Tuning an antibody against a bacterial SAP domain protein

The target is a SAP domain-containing protein from Pseudomonadota, and the sequence used here may be just one domain of it. The site is a patch of helices and a loop toward its C-terminal end.

Target sequence: MIYQTTCGIIFKGDRVKKGVQLDLTKEEAAHLGTDVVPFATVEAKEEVKVEPKEVSEMTHAELKAYAEELGLSKAGSKADLEERIKLSLEAKEEVKS

The binder is an antibody Fv, made of a heavy and a light variable domain.

Starting sequences: VH: EVQLVESGGGVVQPGRSLRLSCAASEFTFRLYFMHWVRQAPGKGLEWVALITPREGTTYYADSVKGRFTISRDNSKNTLYLQMNSLRAEDTAVYYCAREDWGLFSGIYGMDVWGQGTTVTVSS VL: EIVMTQSPAFMSATPGDKVNISCKASQDVDNLVNWYQQKPGEAAIFIIQEASTLVPGISPRFSGSGYGTDFTLTINNIESEDAAYYFCLQSEDNPYTFGGGTKVEIK

Predicted structure:
């Protein structure tokens, strides 16, 4: 599973900077604790405060607003935004398991 | 280091085809938006195409629609640009770039570029 | 396509100067304008995202502003290493489009 470092760490003898992606086992991630977060980790304030409608029903402007709430890029067409949102939500579900 | 390395450039006659490759390393390639950007000699940057993560939806600049095809092979961490019906106007250095989109960090844009590969279309 | 018009196309500056580069969009692009620096013979470097946010690792001498259609890149206390082409890019919708570029030379 892919994790991202939240700070500089030493991993397997090498210095790894903040923001680096690592493919870790659950055991490796657990050992590193809060020094790594799952691929789709969002900030503590990313709680969605508006009852979401189906992403497929959103306008371009609504998709940009939702992406911003999730901490994602607002760039691109509706399809680009839908894909980012989908990937972000799938990664959150993976973390829960 | 995160790296992108383009290859496949060369000199070709108008109307011919050429396929560019971009090898990616040190990041999870399948989860990034990938782009081709070109620069004609002495000119500015021109966005050419993008492909979205995973199976990939594609978008093209009007100047290349119907002639160029962007694709990706996620098992080989490789991006491609198939260029058909080449014209003199397609002469450029072609860069591949990855687009970070906030899933990994607070970076929103084409943050890593390759060194480019040169395509020359001339008679 | 959304047209991005940069001005000036060329400028010459003296070390220590503050310079501004303008980028105007043909339609509202919110804050979805990124800025890139390109030195001759090299790939572009990402410097400003979403109109005003400095990319990590980029000198704080660079700053950006704007929303909607009018955007500005500012280089404070310009140095000889800042001689380059500068490009804005809108990413509000496909196709993405670059501005025509601004060549900055240092005397």
């Amino acid at each position: 599973m892919i994790y991202q470092t939240t700070c500089g760490i030493i991993f397997k003898g090498d210095r790894v900077k903040k923001g680096v992606q690592l493919d870790l086992t659950k055991e490796e991630a657990a050992h590193l604790g809060t020094d790594v977060v799952p691929f789709a980790t969002v900030e503590a304030k990313e709680e969605v405060k508006v009852e979401p409608k189906e992403v497929s029903e959103m306008t371009h402007a609504e998709l940009k607003a939702y992406a911003e709430e999730l901490g994602l890029s607002k760039a691109g067409s509706k399809a680009d935004l839908e894909e980012r949102i989908k990937l972000s939500l799938e990664a959150k579900e993976e973390v829960k398991s | 280091e995160v790296q992108l390395v383009e290859s496949g450039g060369g000199v070709v006659q108008p109307g011919r085809s050429l396929r560019l490759s971009c090898a990616a390393s040190e990041f999870t390639f399948r989860l990034y938006f990938m782009h081709w950007v070109r620069q004609a000699p002495g000119k500015g940057l021109e966005w050419v195409a993008l492909i979205t993560p995973r199976e990939g939806t594609t978008y093209y600049a009007d100047s290349v629609k119907g002639r160029f095809t962007i694709s990706r092979d996620n098992s080989k961490n490789t991006l491609y640009l198939q260029m058909n019906s080449l014209r003199a106007e397609d002469t450029a250095v072609y860069y591949c770039a990855r687009e970070d989109w906030g899933l990994f960090s607070g970076i929103y844009g084409m943050d890593v570029w390759g060194q480019g590969t040169t395509v020359t279309v001339s008679s | 396509e959304i047209v991005m018009t940069q001005s000036p196309a060329f400028m010459s500056a003296t070390p220590g100067d503050k310079v501004n580069i303008s980028c105007k969009a043909s339609q509202d692009v919110d804050n979805l304008v990124n800025w890139y620096q390109q030195k001759p013979g090299e790939a572009a470097i990402f410097i400003i995202q979403e109109a005003s946010t400095l990319v990590p690792g980029i000198s704080p001498r660079f700053s950006g502003s704007g929303y909607g259609t009018d955007f500005t890149l500012t280089i404070n206390n310009i140095e000889s290493e800042d001689a380059a082409y500068y490009f804005c890019l809108q990413s509000e919708d496909n196709p993405y489009t670059f501005g025509g570029g601004t060549k900055v030379e240092i005397k």

Residues are numbered sequentially along each chain, not by an antibody scheme. Every structure and outcome here is a model's prediction, and none is a laboratory measurement.

The target's loop runs from G71 to S77, with H60 and K64 on a helix before it and D80, E83, R84 and L87 on the helix after it. At the start, the heavy chain covers that later helix and the beginning of the loop, while the light chain takes the rest. Each mutant is built on and compared with the reference, the best design so far.

Light L32E is predicted to diminish binding. The leucine rests against target K74, and with glutamate there the model cannot place the antibody reliably. An acid beside a lysine looks attractive, but lysine also has a long hydrocarbon stem, and covering it may matter more here than matching its charge.

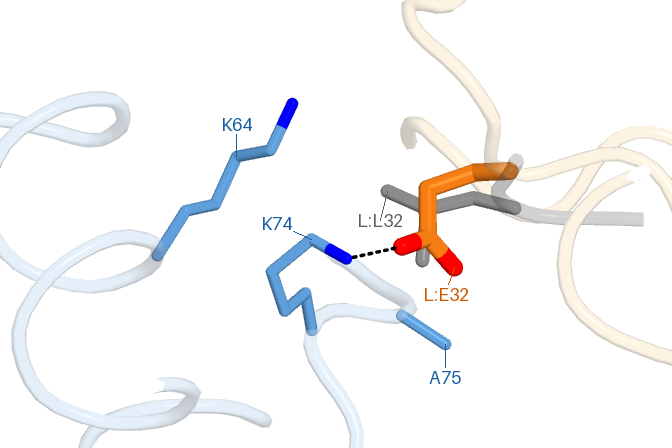
Light L32E near target K64, K74 and A75, with the old side chain gray, the new one orange and target residues blue, as in all the close-ups. Throughout, dashed lines are the polar contacts of just the one model drawn; some don't hold up in repeat predictions, and the text doesn't count them.

Heavy Y108F with light S91V is predicted to boost binding, and this mutant becomes the reference. Heavy F108 gives up the tyrosine's contacts with target G71, including a hydrogen bond to its backbone, but still lies against target L72 and S73. Light V91 keeps the backbone hydrogen bond to target G76 and adds a nonpolar contact with target A75. Nearby, heavy L103 eases off target S88. Both substitutions remove a hydroxyl, so the loop may prefer greasier neighbors, though neither can be credited alone.

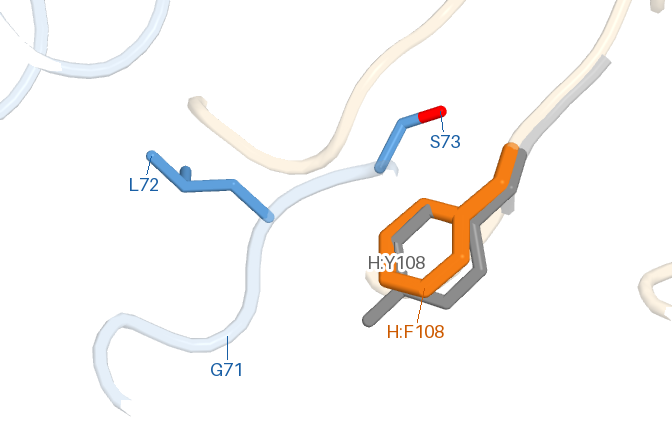
Heavy Y108F beside target G71, L72 and S73.

Heavy E99D with light D93S is predicted to diminish binding sharply. In the reference, heavy E99 forms a salt bridge with target R84 and light D93 leans on target H60. The mutant has no dependable placement, so its contacts cannot be read. Aspartate is one carbon shorter than glutamate and may fall short of the arginine, but the serine could also be responsible.

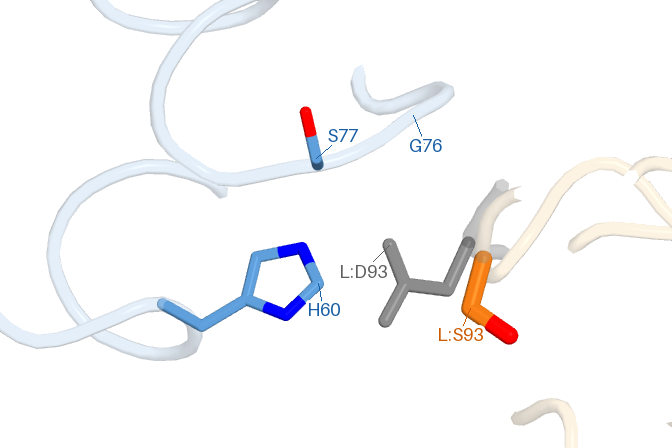
Light D93S, laid onto the earlier design's pose, with target H60, G76 and S77.

Light D30E is predicted to boost binding and is carried forward. Both acids form a salt bridge with target K64, so the longer side chain may simply reach it more comfortably. Elsewhere, heavy P53 gains contact with target E83, and light N31 loses its hydrogen bond to target K74. The contacts alone do not clearly explain the gain.

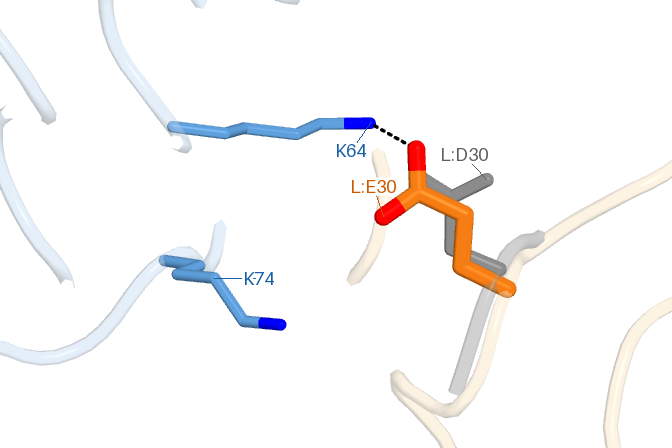
Light D30E with target K64 and K74.

For heavy R54Q with light N31D, the prediction is diminished binding, so the reference stays. Heavy R54 forms salt bridges with target E83 and E90, although it also sits close to the like charge of target K86. Glutamine drops those interactions and keeps only the contact with target L87. Light D31 turns a glancing contact with target K74 into a salt bridge, while heavy Y59 slips off target S77. The new charge pair apparently does not make up for the other changes.

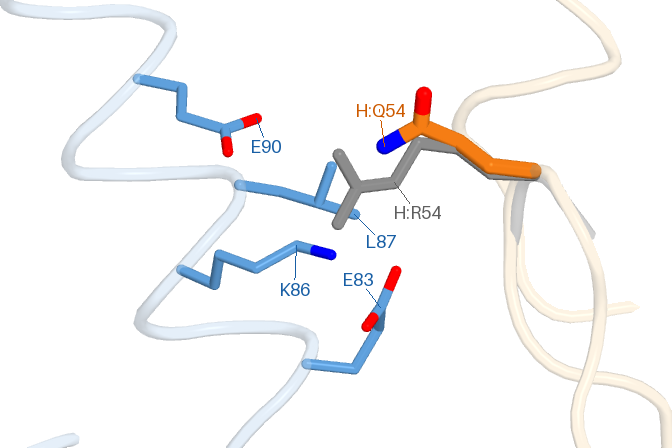
Heavy R54Q among target E83, K86, L87 and E90.

Heavy R54Q with heavy D100N is predicted to boost binding, giving a new reference. Heavy Q54 again touches target L87, but now its backbone also hydrogen bonds to target E83. Heavy T52 and the backbone of heavy E55 bond to that same glutamate, so CDR-H2 cradles it without a salt bridge. Heavy position 100 makes no lasting target contact as either residue, and any effect of removing its charge is presumably indirect. Since R54Q appears in both a losing and a winning pair, its value seems to depend on its company.

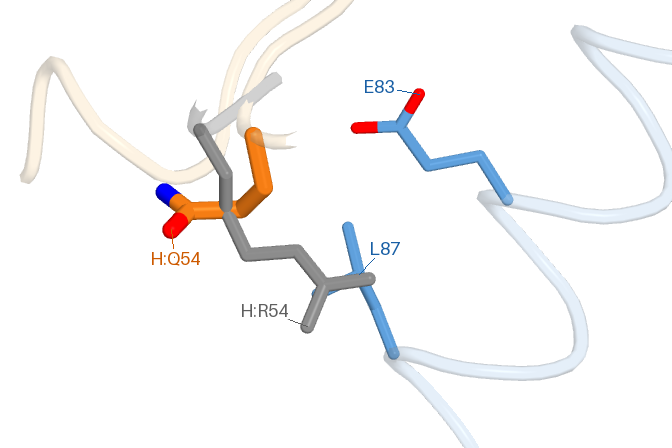
Heavy R54Q with target E83 and L87, the old binder laid onto the new pose.

Heavy F33H is predicted to diminish binding. The phenylalanine lies across target D80 and R84. Histidine stays against D80 and hydrogen bonds to it, but loses R84. New contacts appear elsewhere, including hydrogen bonds from heavy T57 and Y59, while the backbone bonds from heavy Q54 and E55 to target E83 disappear. The larger, nonpolar ring probably both covers the arginine and helps keep CDR-H2 seated.

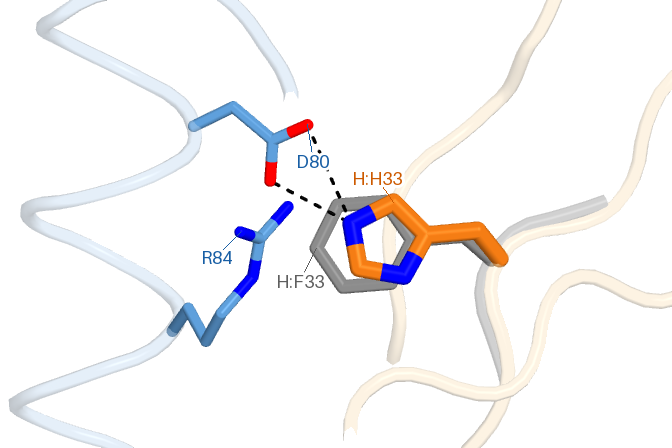
Heavy F33H with target D80 and R84, the old binder laid onto the new pose.

With heavy Y32D and light Y96D, predicted binding is greatly diminished. Heavy position 32 has no regular contact with the target before or after. Light Y96 sits against target G76, and aspartate loses that contact. A glycine leaves the backbone exposed, which suits a broad ring better than a short acid. The backbone bonds from CDR-H2 to target E83 vanish here too, and either substitution might have unsettled the fit.

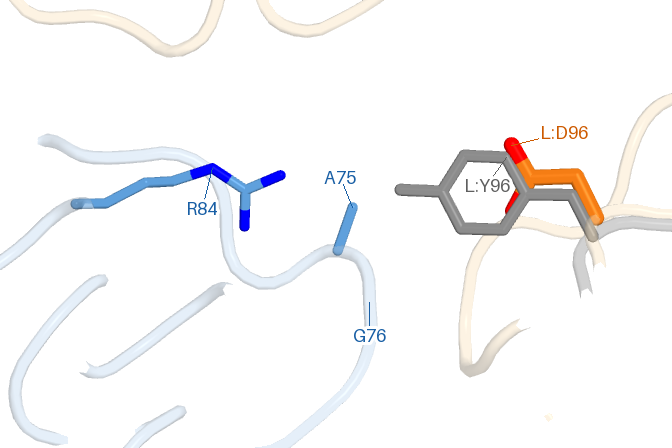
Light Y96D near target A75, G76 and R84.

Light N31D, now on its own, leaves predicted binding essentially unchanged and is not kept. The asparagine only grazes target K74, whereas aspartate makes a salt bridge with it. Charged groups give up favorable contact with water when they pair, which may be why this bridge brings no clear return.

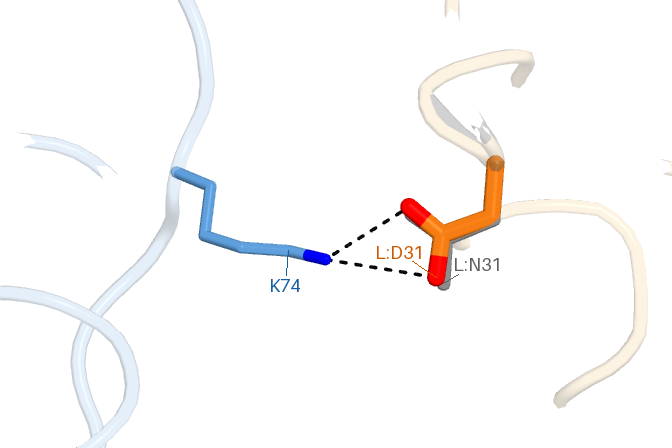
Light N31D beside target K74, the old binder laid onto the new pose.

Heavy W101N/F104Y is predicted to diminish binding. The tryptophan spans target L72, R84 and L87 while its backbone hydrogen bonds to that of target S73. Asparagine keeps the backbone bond and the R84 contact but loses both leucines, although heavy L103 moves in against target L72. Heavy position 104 goes from no sustained contact to brushing target K92 and V95, and light D93 loses a hydrogen bond it had been making to target S77. The missing hydrophobic surface of the tryptophan is the likeliest cause, though it is not tested separately.

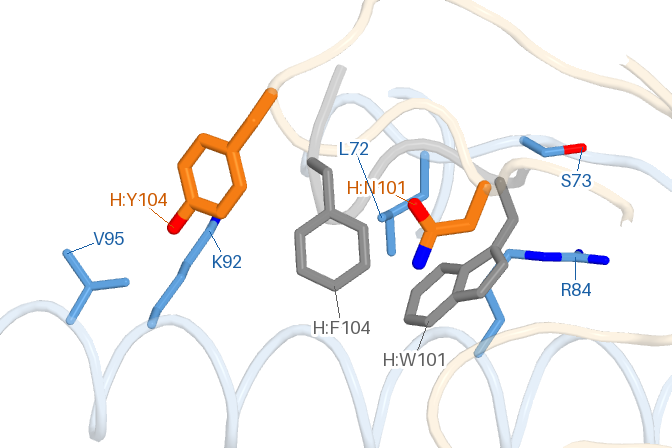
Heavy W101N/F104Y with target L72, S73, R84, K92 and V95, the old binder laid onto the new pose.

Heavy G102Y is predicted to diminish binding by a wide margin. The glycine just skims target G71 and L72, while the tyrosine lightly touches target I2 and Q21, outside the site. Heavy E55 ends up close to the like charge of target E83, and light D93 loses its bond to target S77. CDR-H3 may need glycine's small size or backbone freedom to turn here.

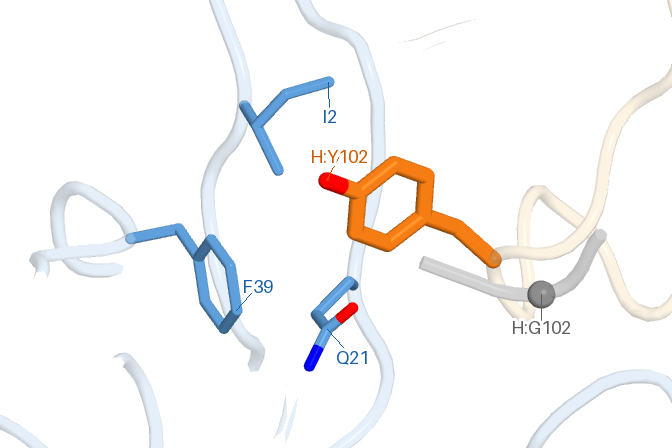
Heavy G102Y with target I2, Q21 and F39, the old binder laid onto the new pose.

Heavy E55R/L103Y makes no appreciable difference to predicted binding, and the reference stands. Heavy E55 has a salt bridge with target K86. Arginine trades it for one with target E82, at the price of sitting near K86, and keeps the backbone bond to target E83. Heavy Y103 settles against target A91, which the leucine scarcely reached. With both charges available on the target, the backbone bond may matter more than the sign of the side chain, unless the two substitutions offset each other.

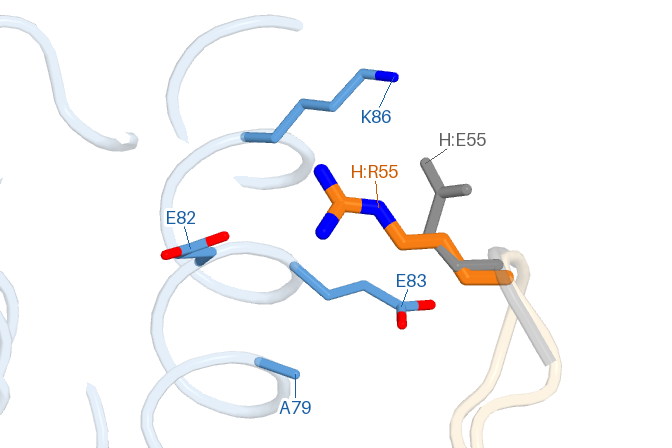
Heavy E55R among target A79, E82, E83 and K86.

Heavy L50K with light L32Y is predicted to diminish binding steeply. Heavy L50 hardly reaches target D80, and lysine forms a salt bridge with it. Light Y32 keeps the contact with target K74 and adds target A75. Yet light D93 loses target H60 and S77, and heavy E55 loses target K86. Burying a charge or fitting in a larger ring may shift the antibody enough to outweigh the local gains.

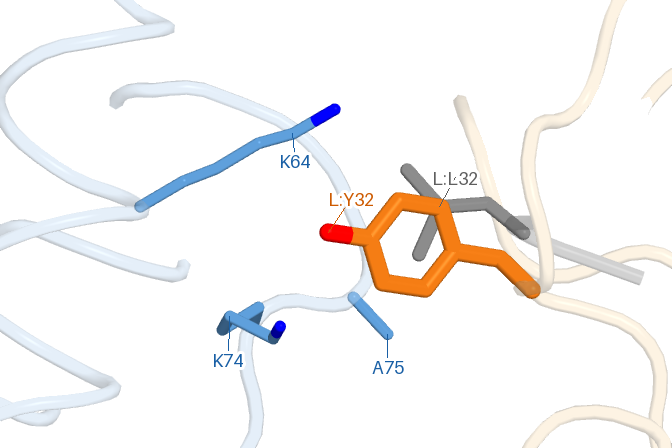
Light L32Y with target K64, K74 and A75.

Heavy P53H/L103F brings a large predicted drop in binding. The proline touches target E83 and L87, while histidine hydrogen bonds to E83 and lets go of L87. Heavy F103 lies against target A91 and K92, and heavy R30 gains a salt bridge with target E94. However, heavy Q54 loses target L87, and both it and heavy E55 lose their backbone bonds to target E83. Since a ring at heavy 103 was tolerated in the earlier pair, suspicion falls on losing the proline, which may hold CDR-H2 in shape.

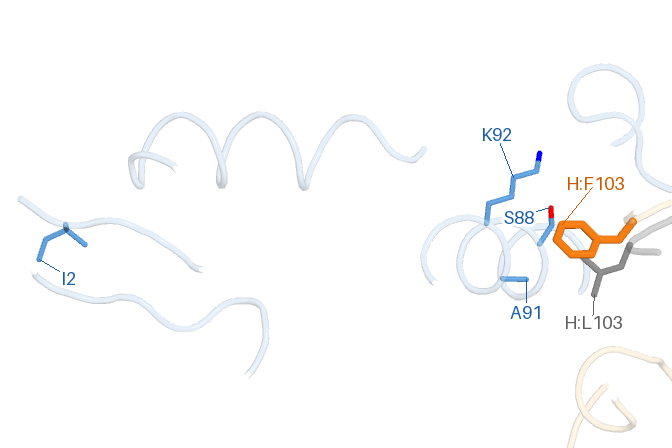
Heavy L103F near target I2, S88, A91 and K92.

Heavy S105R with light L32F is predicted to diminish binding severely. In the reference, heavy S105 makes no consistent target contact and light L32 covers target K74. The model finds no convincing arrangement for the mutant, so contacts offer no explanation. Every mutant replacing light L32 fares worse, although only the glutamate is tested alone.

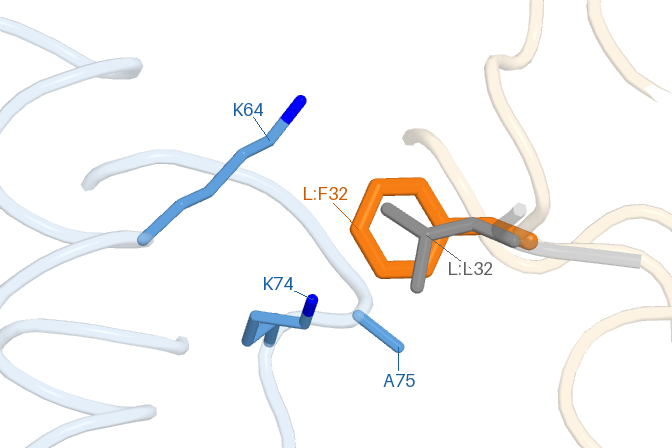
Light L32F with target K64, K74 and A75.

The best design overall carries heavy R54Q/D100N/Y108F and light D30E/S91V. It is predicted to bind far better than the start, and its interface is modelled with confidence.

Final sequences: VH: EVQLVESGGGVVQPGRSLRLSCAASEFTFRLYFMHWVRQAPGKGLEWVALITPQEGTTYYADSVKGRFTISRDNSKNTLYLQMNSLRAEDTAVYYCARENWGLFSGIFGMDVWGQGTTVTVSS VL: EIVMTQSPAFMSATPGDKVNISCKASQDVENLVNWYQQKPGEAAIFIIQEASTLVPGISPRFSGSGYGTDFTLTINNIESEDAAYYFCLQVEDNPYTFGGGTKVEIK

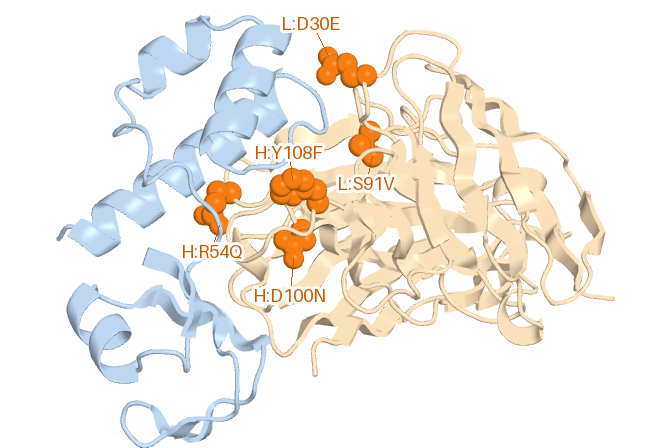
The whole final complex, with the target pale blue, the binder pale orange and side chains that differ from the start as orange spheres.

Against this target, the predictions favor nonpolar cover along the loop and the helix after it. That means aromatic rings at heavy 33, 101 and 108 for target L72, D80, R84 and L87, and another at light 96 over target G76. Compact aliphatic side chains suit light 32 and 91, against target K74 and A75. Backbone hydrogen bonds to target S73 and G76 anchor the loop.

Among polar contacts, they favor glutamates at light 30 and 92 for target K64 and at heavy 99 for target R84, with light D93 and N94 bonding to target S77. Target E83 is well served by heavy T52 and the CDR-H2 backbone, with proline kept at heavy 53. The predictions argue against bulk at heavy 102, against swapping the contacting rings for smaller polar residues, and against an acid at light 32. They also give little reason to chase extra salt bridges or hydrogen bonds, especially where these come at the cost of existing packing or the hold on target E83.